# Nanobody mutations against a Mycolicibacterium helix-turn-helix protein

The nanobody covers a patch of helices and neighboring loops on a helix-turn-helix protein from Mycolicibacterium. The surface mixes small and hydrophobic side chains with charged ones. Every structure and binding effect described here is a computational prediction, not a measurement.

Target: MVRVPLSPEQIRAGQRLGALIRTARAGRAPDEIARAAGISPETLRKIEVGRMPSPSFGTVVGLCEALGLPLQQAVEVWRGDGDEQIAI

Starting nanobody: QVKLEESGGGLVQAGRSLRLSCAASEHLLRFFALGWFRQAPGKERESVAVIIVSIGFTSYADSVKGRFTISRDNAKKTLYLQMNSLKPEDTAVYYCAAESRGGTEWNSWGQGTQVTVSS

Predicted complex (target, then binder):
């Protein structure tokens, strides 16, 4: 099975998503957030630092629920719409 | 170039409250995130409370949840930390920090203000 490489745009989107998740978690215990989201703490770390820029939809939903972060905000951050409009 | 200046620290008895302020040199809406961090002697600096500016989402360390509240006044360019039910383990230097949009993680810091909670 051959996977298509992620585009630079997809990598940047994943990095924005990771920054959102890292900041939303802030000082809460990563082990507890990862468990609530159904992933390992190592997977959470990779997502937060942008090393896993395209996590599964189920993982993103689980993280948003664990963090109390509205899912629509993760969608907007991933797409980049809000940051570009605010900069204008 | 961003300047952050904390105030409101001091010596306070356990069970009492204290409110920290952080004056910023720029409009708060220009930041991705704002936050309060603390460092106790012999310990690593830890995140206490953060706000994601565009959406107003707030998050707290487990050790302060329910006792501390982060807030802001955009007109005054000021970030606040209301600290209620203080405990001796809250004793630390408290720092205000900001993260610019697209910048490196927590790339602007204040000088810190000492909070000492006596038993």
């Amino acid at each position: 099975m051959v996977r298509v490489p992620l585009s630079p745009e997809q990598i940047r989107a994943g990095q924005r998503l990771g920054a959102l998740i890292r900041t939303a978690r802030a000082g809460r215990a990563p082990d507890e957030i990862a468990r609530a989201a159904g992933i390992s703490p190592e997977t959470l770390r990779k997502i937060e630092v942008g090393r896993m820029p395209s996590p599964s939809f189920g993982t993103v939903v689980g993280l948003c629920e664990a963090l109390g972060l509205p899912l629509q905000q993760a969608v907007e951050v991933w797409r980049g719409d809000g940051d570009e409009q605010i900069a204008i | 170039q961003v300047k952050l200046e904390e105030s409101g620290g001091g010596l306070v008895q356990a069970g009492r409250s204290l409110r920290l302020s952080c004056a910023a040199s720029e409009h708060l809406l220009r930041f991705f995130a704002l936050g309060w961090f603390r460092q106790a002697p012999g310990k690593e600096r830890e995140s206490v409370a953060v706000i994601i500016v565009s959406i107003g989402f707030t998050s707290y360390a487990d050790s302060v949840k329910g006792r501390f509240t982060i807030s802001r006044d955009n007109a005054k360019k000021t970030l606040y930390l209301q600290m209620n039910s203080l405990k001796p383990e809250d004793t630390a230097v408290y720092y205000c920090a900001a993260e610019s949009r697209g910048g490196t993680e927590w790339n602007s810091w204040g000088q810190g203000t000492q909070v000492t909670v006596s038993s």

Numbering runs sequentially along each chain, without an antibody scheme. Each mutant is built on and compared with the template, the best design so far.

## CDR2 and CDR3 at the target's central helix

F57D with W106Y is predicted to diminish binding sharply. In CDR2, Phe57 rests against the target's Ala24, Gly68 and Leu69, while Trp106 in CDR3 only grazes target Arg22 and Thr23. The mutant has no reliable docked arrangement. A carboxylate probably suits the nonpolar patch poorly, though the pair does not separate the two mutations.

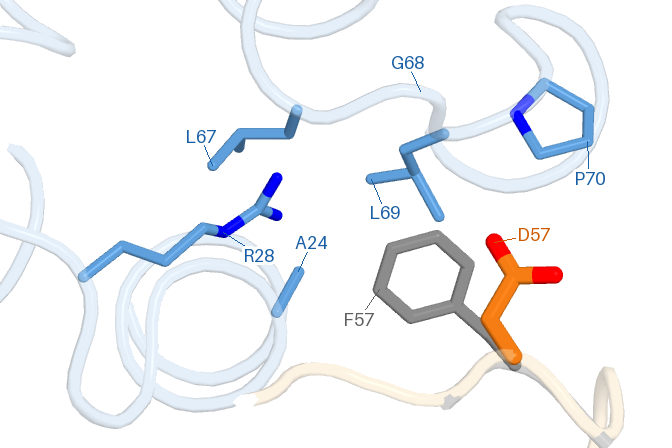
F57D near target Ala24, Gly68 and Leu69, with the old side chain gray, the new one orange and target residues blue. These views use one predicted model apiece and draw its polar contacts as dashes; some don't hold up in repeat predictions, and the text doesn't count them.

For V50L with E99D, the predicted effect is strongly negative. Val50 in CDR2 sits against target Thr23 and Ala26, and Glu99 in CDR3 forms a salt bridge with target Arg22. The mutant cannot be placed with confidence. Leucine may crowd the interface, or the shorter aspartate may fall short of the arginine.

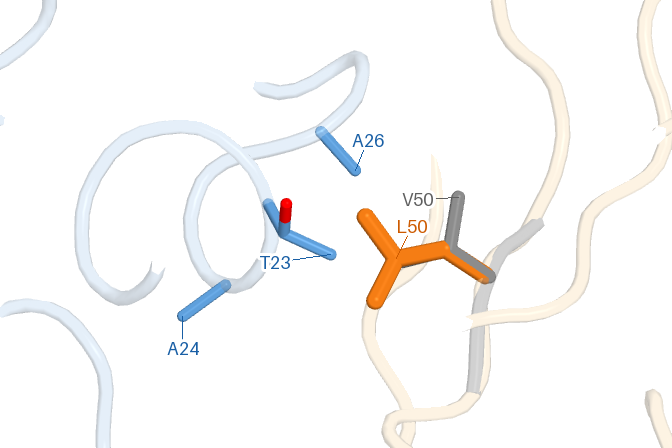
V50L beside target Thr23, Ala24 and Ala26.

F57N alone is expected to hurt badly. Again no dependable complex emerges. Asparagine is neutral, which suggests that losing the large nonpolar ring against target Ala24, Gly68 and Leu69 is damaging even without an added charge.

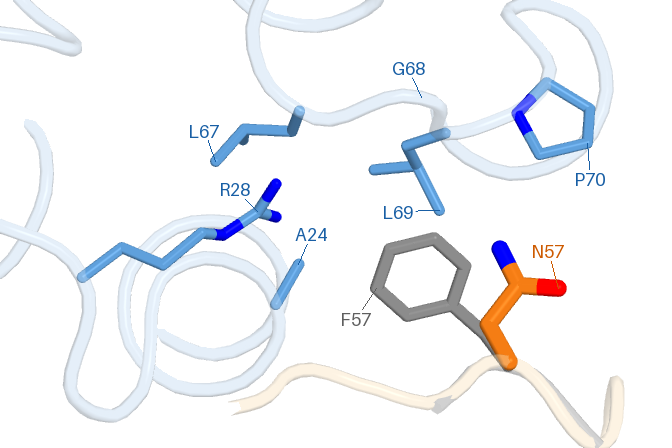
F57N near target Ala24, Gly68 and Leu69.

## CDR1 and the edges of the interface

S54K with G102H is predicted to boost binding. Neither Ser54 in CDR2 nor Gly102 in CDR3 holds a consistent contact. Now Lys54 forms a salt bridge with target Glu76, and His102 leans on target Arg16, although the binder's Ile52 loosens against target Thr23 and Ala24. Longer side chains seem to reach unused surface, but neither can take sole credit. Both are carried into the new template.

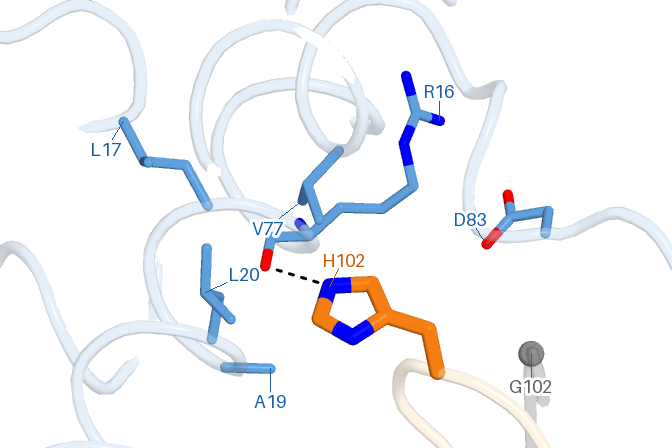
G102H with target Arg16, Ala19 and Leu20 among the residues drawn.

R30T with G103W leaves predicted binding about the same. In CDR1, Thr30 settles against target Ile86, which Arg30 only brushes. In CDR3, Gly103 skims target Ala19, but Trp103 finds no lasting partner, so its bulk appears to go unused. The template stays as it is.

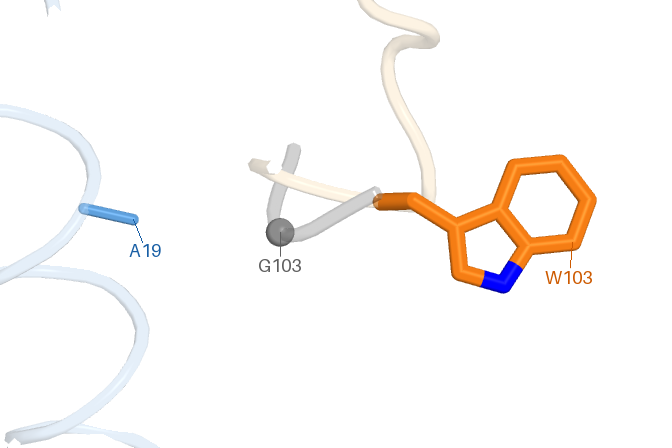
G103W near target Ala19.

The predicted effect of F32L with H102S is heavily negative. Phe32 in CDR1 lies against target Leu20 and His102 against target Arg16, and neither replacement keeps a stable contact. The smaller side chains probably no longer reach the helix.

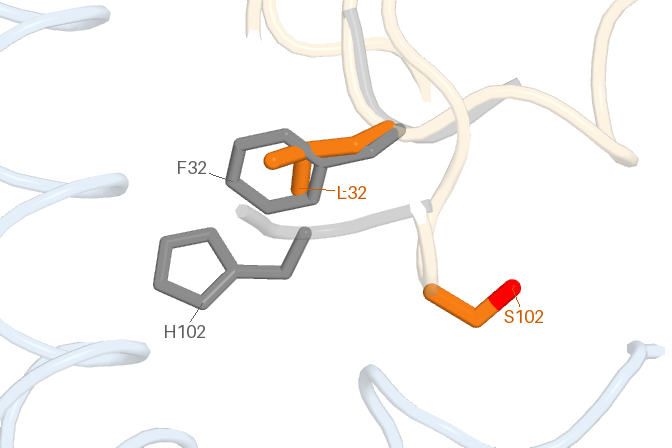
H102S and F32L, with no target residue close enough to draw.

F32W is expected to hurt. Tryptophan still meets target Leu20, but the binder's Lys54 loses its salt bridge with target Glu76, and its His27 leaves target Ile88. The larger ring may nudge neighboring loops out of position.

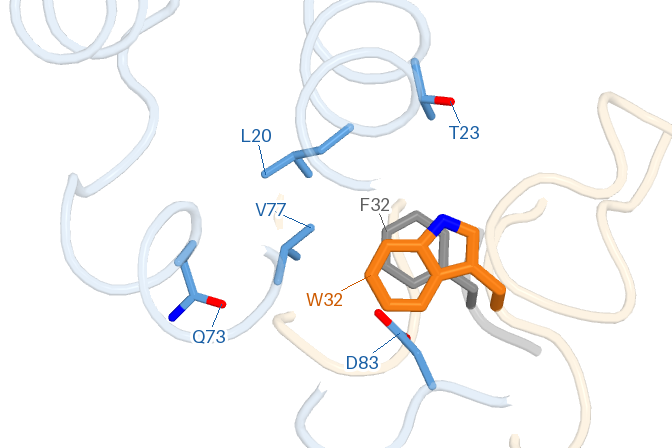
F32W with target Leu20, Thr23 and Val77.

L29S with H102G makes no appreciable difference to predicted binding, so the template is kept. Ser29 gives up Leu29's faint CDR1 contact with target Ile86, and Gly102 gives up the contact with target Arg16. The Lys54 salt bridge also goes, while the binder's Phe32 gains target Ala19 and Thr23, perhaps in compensation. His102 thus looks dispensable here, which points toward F32L as the larger problem in the F32L and H102S pair.

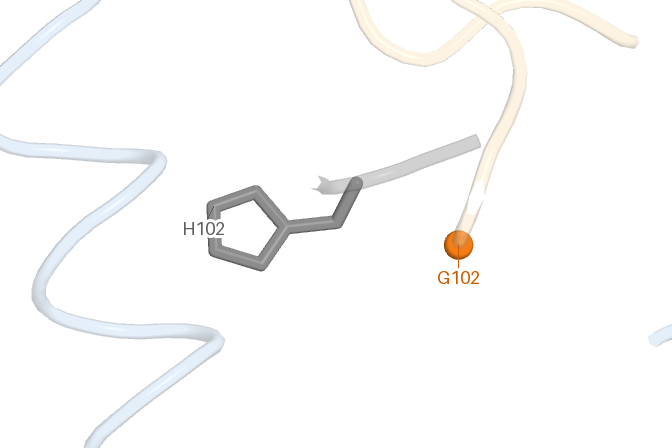
H102G, with no target residue near enough to show.

## The CDR2 face and its neighbors

L29I with F57I is predicted to diminish binding greatly. Leu29 hardly meets target Ile86, whereas Phe57 covers target Ala24, Gly68 and Leu69. No credible binding position is found for the mutant. Since position 29 tolerates serine in the previous pair, Ile57 is the likelier cause, hinting that hydrophobicity alone cannot replace the flat ring.

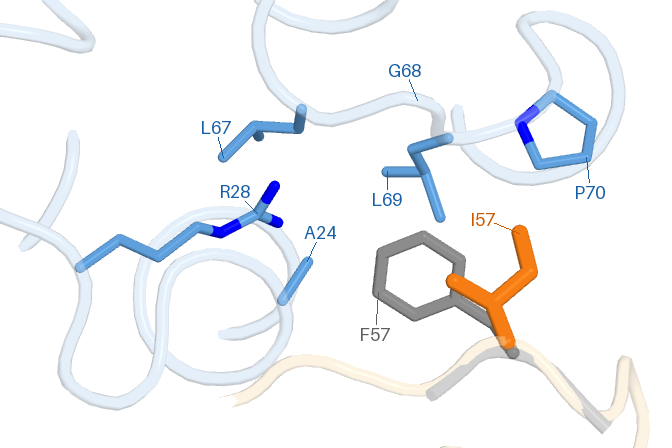
F57I near target Ala24, Gly68 and Leu69.

A33L with S59N is expected to hurt severely. Ala33 in CDR1 just reaches target Thr23, and Ser59 in CDR2 hydrogen-bonds to the target's Arg28 and Ala24 backbone. The mutant's placement is too uncertain to read contacts from. Both replacements are larger, so crowding or disturbed hydrogen-bond geometry could be responsible.

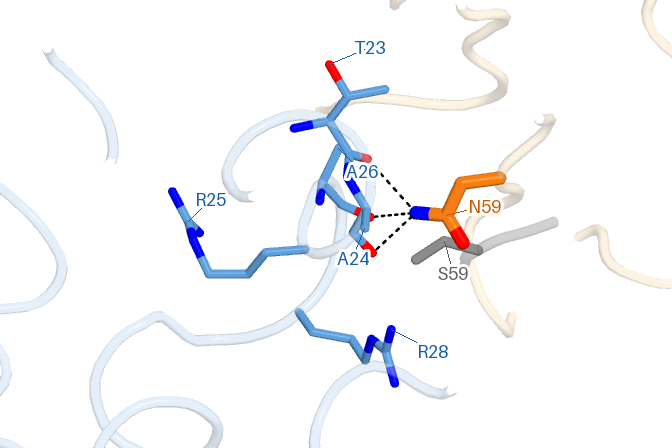
S59N beside target Ala24 and Arg28.

With I52H and F57L, the predicted effect is very negative. In the template, Ile52 in CDR2 lightly contacts target Leu20, Thr23, Ala24 and Leu69. The mutant docks differently: His52 touches target Ala19 and hydrogen-bonds to target Thr23, while Leu57 abandons the phenylalanine's patch for that same Ala19. The new contacts apparently cannot make up for the original fit.

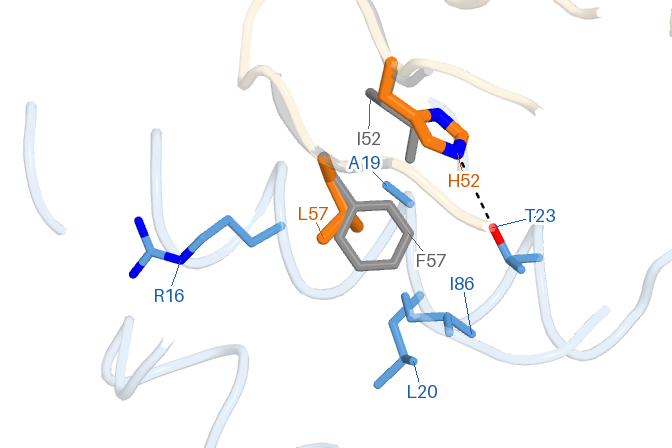
F57L and I52H with target Ala19, Leu20 and Thr23.

I55L is predicted to diminish binding. Ile55 in CDR2 contacts target Pro70 and Gln73, but leucine keeps only Gln73, and the neighboring Lys54 loses its salt bridge with target Glu76. The two side chains are isomers, so shape is the likely issue: leucine branches farther from the backbone.

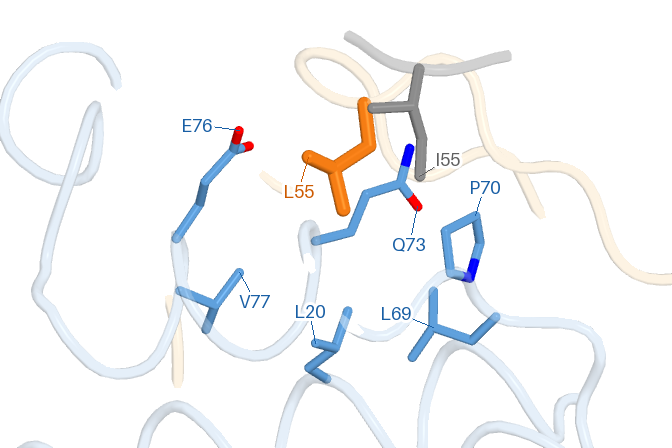
I55L among target Pro70, Gln73 and Glu76.

On its own, F57D is expected to hurt a great deal. The nanobody adopts another orientation, with Asp57 against target Thr23 instead of Ala24, Gly68 and Leu69. Aspartate is therefore enough for a large predicted loss without W106Y, consistent with Phe57 anchoring the complex.

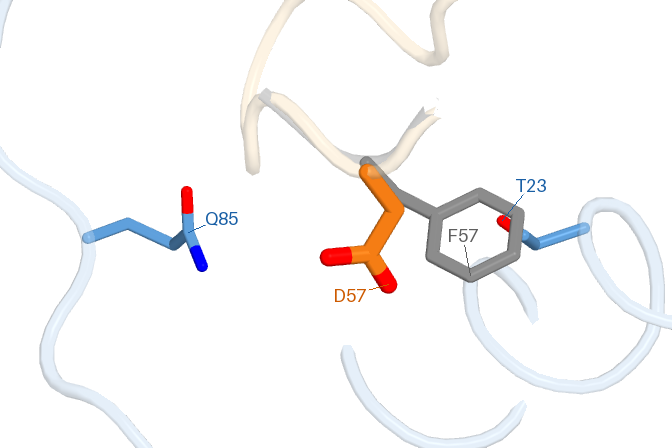
F57D with target Thr23 and Gln85.

For I55V, the predicted effect is positive. The nanobody shifts, and Val55 trades the contact with target Pro70 for a seat against target Gln73, Glu76 and Val77. The binder's Phe32, Val50 and Ile52 gain contacts with target Ala19, Thr23 and Leu20, respectively, although the Lys54 salt bridge to target Glu76 is lost. Valine keeps isoleucine's branching near the backbone with one carbon fewer, which may let the loop sit more snugly. This mutant becomes the template.

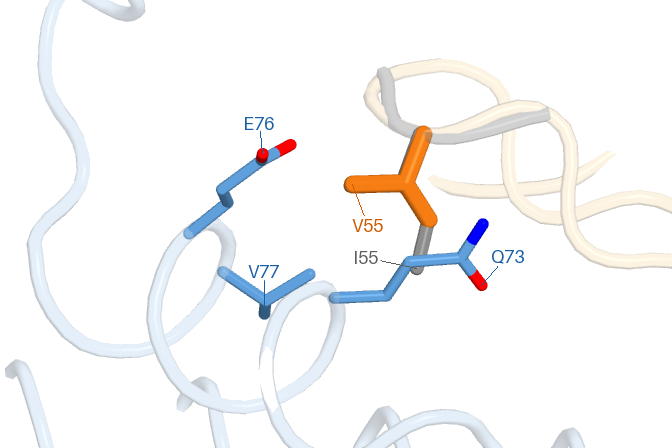
I55V against target Gln73, Glu76 and Val77.

I52M is expected to hurt. Methionine keeps Ile52's contacts with target Leu20 and Thr23 and adds Ala24. However, the nanobody moves, and its Phe32, Val50 and Lys54 come away from target Ala19, Thr23 and Glu76, respectively. The longer side chain seems to gain its contact at the expense of its neighbors.

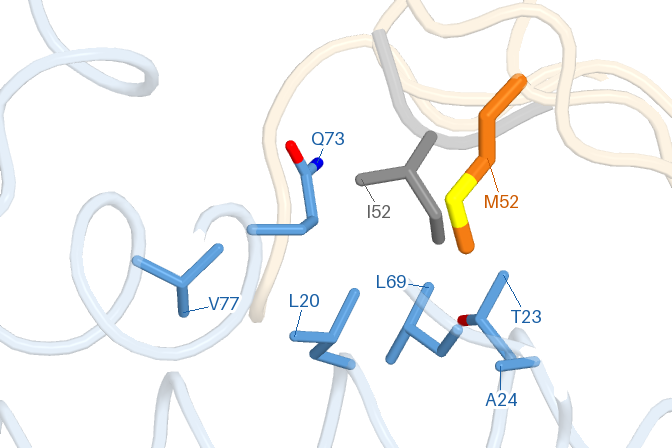
I52M near target Leu20, Thr23 and Ala24.

## CDR2 and CDR3 toward the target's C-terminal end

F57Y with R101L is predicted to diminish binding substantially. In this template, Phe57 covers target Ala24, Gly68, Leu69 and Pro70. Tyrosine keeps Ala24 and Leu69 and hydrogen-bonds to the target's Arg28 and Leu67 backbone, but loses Gly68 and Pro70. In CDR3, Leu101 gives up Arg101's salt bridge with target Asp83 and finds no steady substitute.

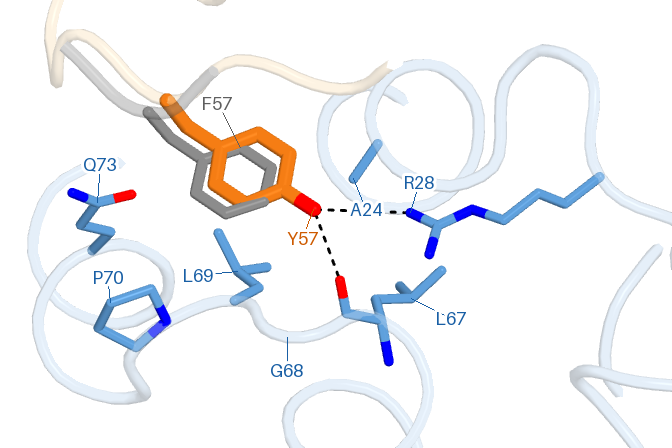
F57Y with target Ala24, Arg28, Leu67 and Leu69.

R101L by itself has a negative predicted effect. Leucine cannot pair with target Asp83 as arginine does, and it makes no other persistent contact. The loss is smaller than with F57Y included, so the tyrosine seems to carry its own cost despite its hydrogen bonds.

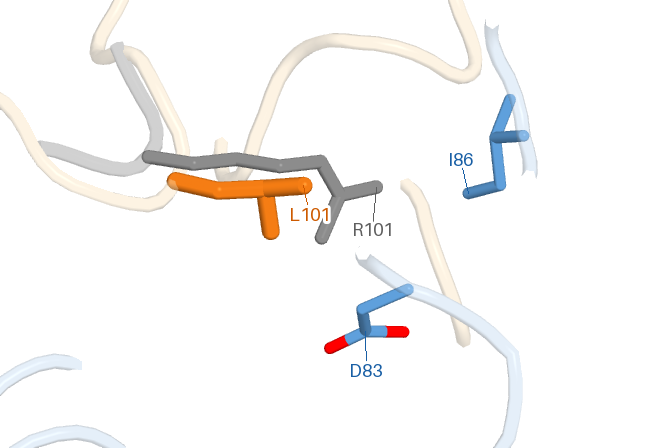
R101L near target Asp83 and Ile86.

## The whole interface

The best design carries S54K, I55V and G102H. It is predicted to bind much better than the starting nanobody, with moderate confidence in the modelled interface.

Best design: QVKLEESGGGLVQAGRSLRLSCAASEHLLRFFALGWFRQAPGKERESVAVIIVKVGFTSYADSVKGRFTISRDNAKKTLYLQMNSLKPEDTAVYYCAAESRHGTEWNSWGQGTQVTVSS

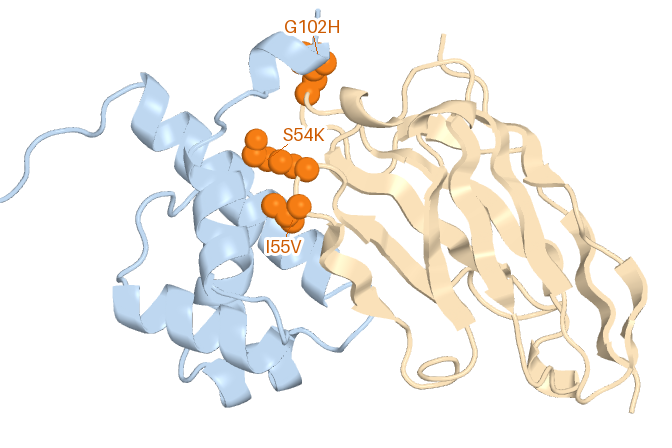
The final complex, with the target pale blue, the binder pale orange and the side chains that differ from the start as orange spheres.

The predictions favor a closely fitted hydrophobic center. Above all, they favor phenylalanine at binder position 57, over target Ala24 and the Gly68 to Pro70 loop. Aspartate and asparagine each fare far worse there, as do the pairs containing isoleucine, leucine or tyrosine. The binder's Phe32, Val50 and Ile52 cover the target helix bearing Ala19, Leu20 and Thr23, and compact Val55 fits against target Gln73, Glu76 and Val77.

Around that center, the models favor complementary charges. The binder's Arg101 and Lys54 both pair with target Asp83 in the best design, though only Arg101 is tested alone. Its Glu99 and Glu105 pair with target Arg22, and its small Ser59 hydrogen-bonds to the target's Ala24 backbone. Binder positions 29, 30, 102 and 103 look more forgiving in the pairs tested.

The predictions argue against replacing Phe57, removing the charge at 101, or using tryptophan at 32, methionine at 52 or leucine at 55. On this surface, an extra contact is not expected to help if it unsettles the surrounding fit.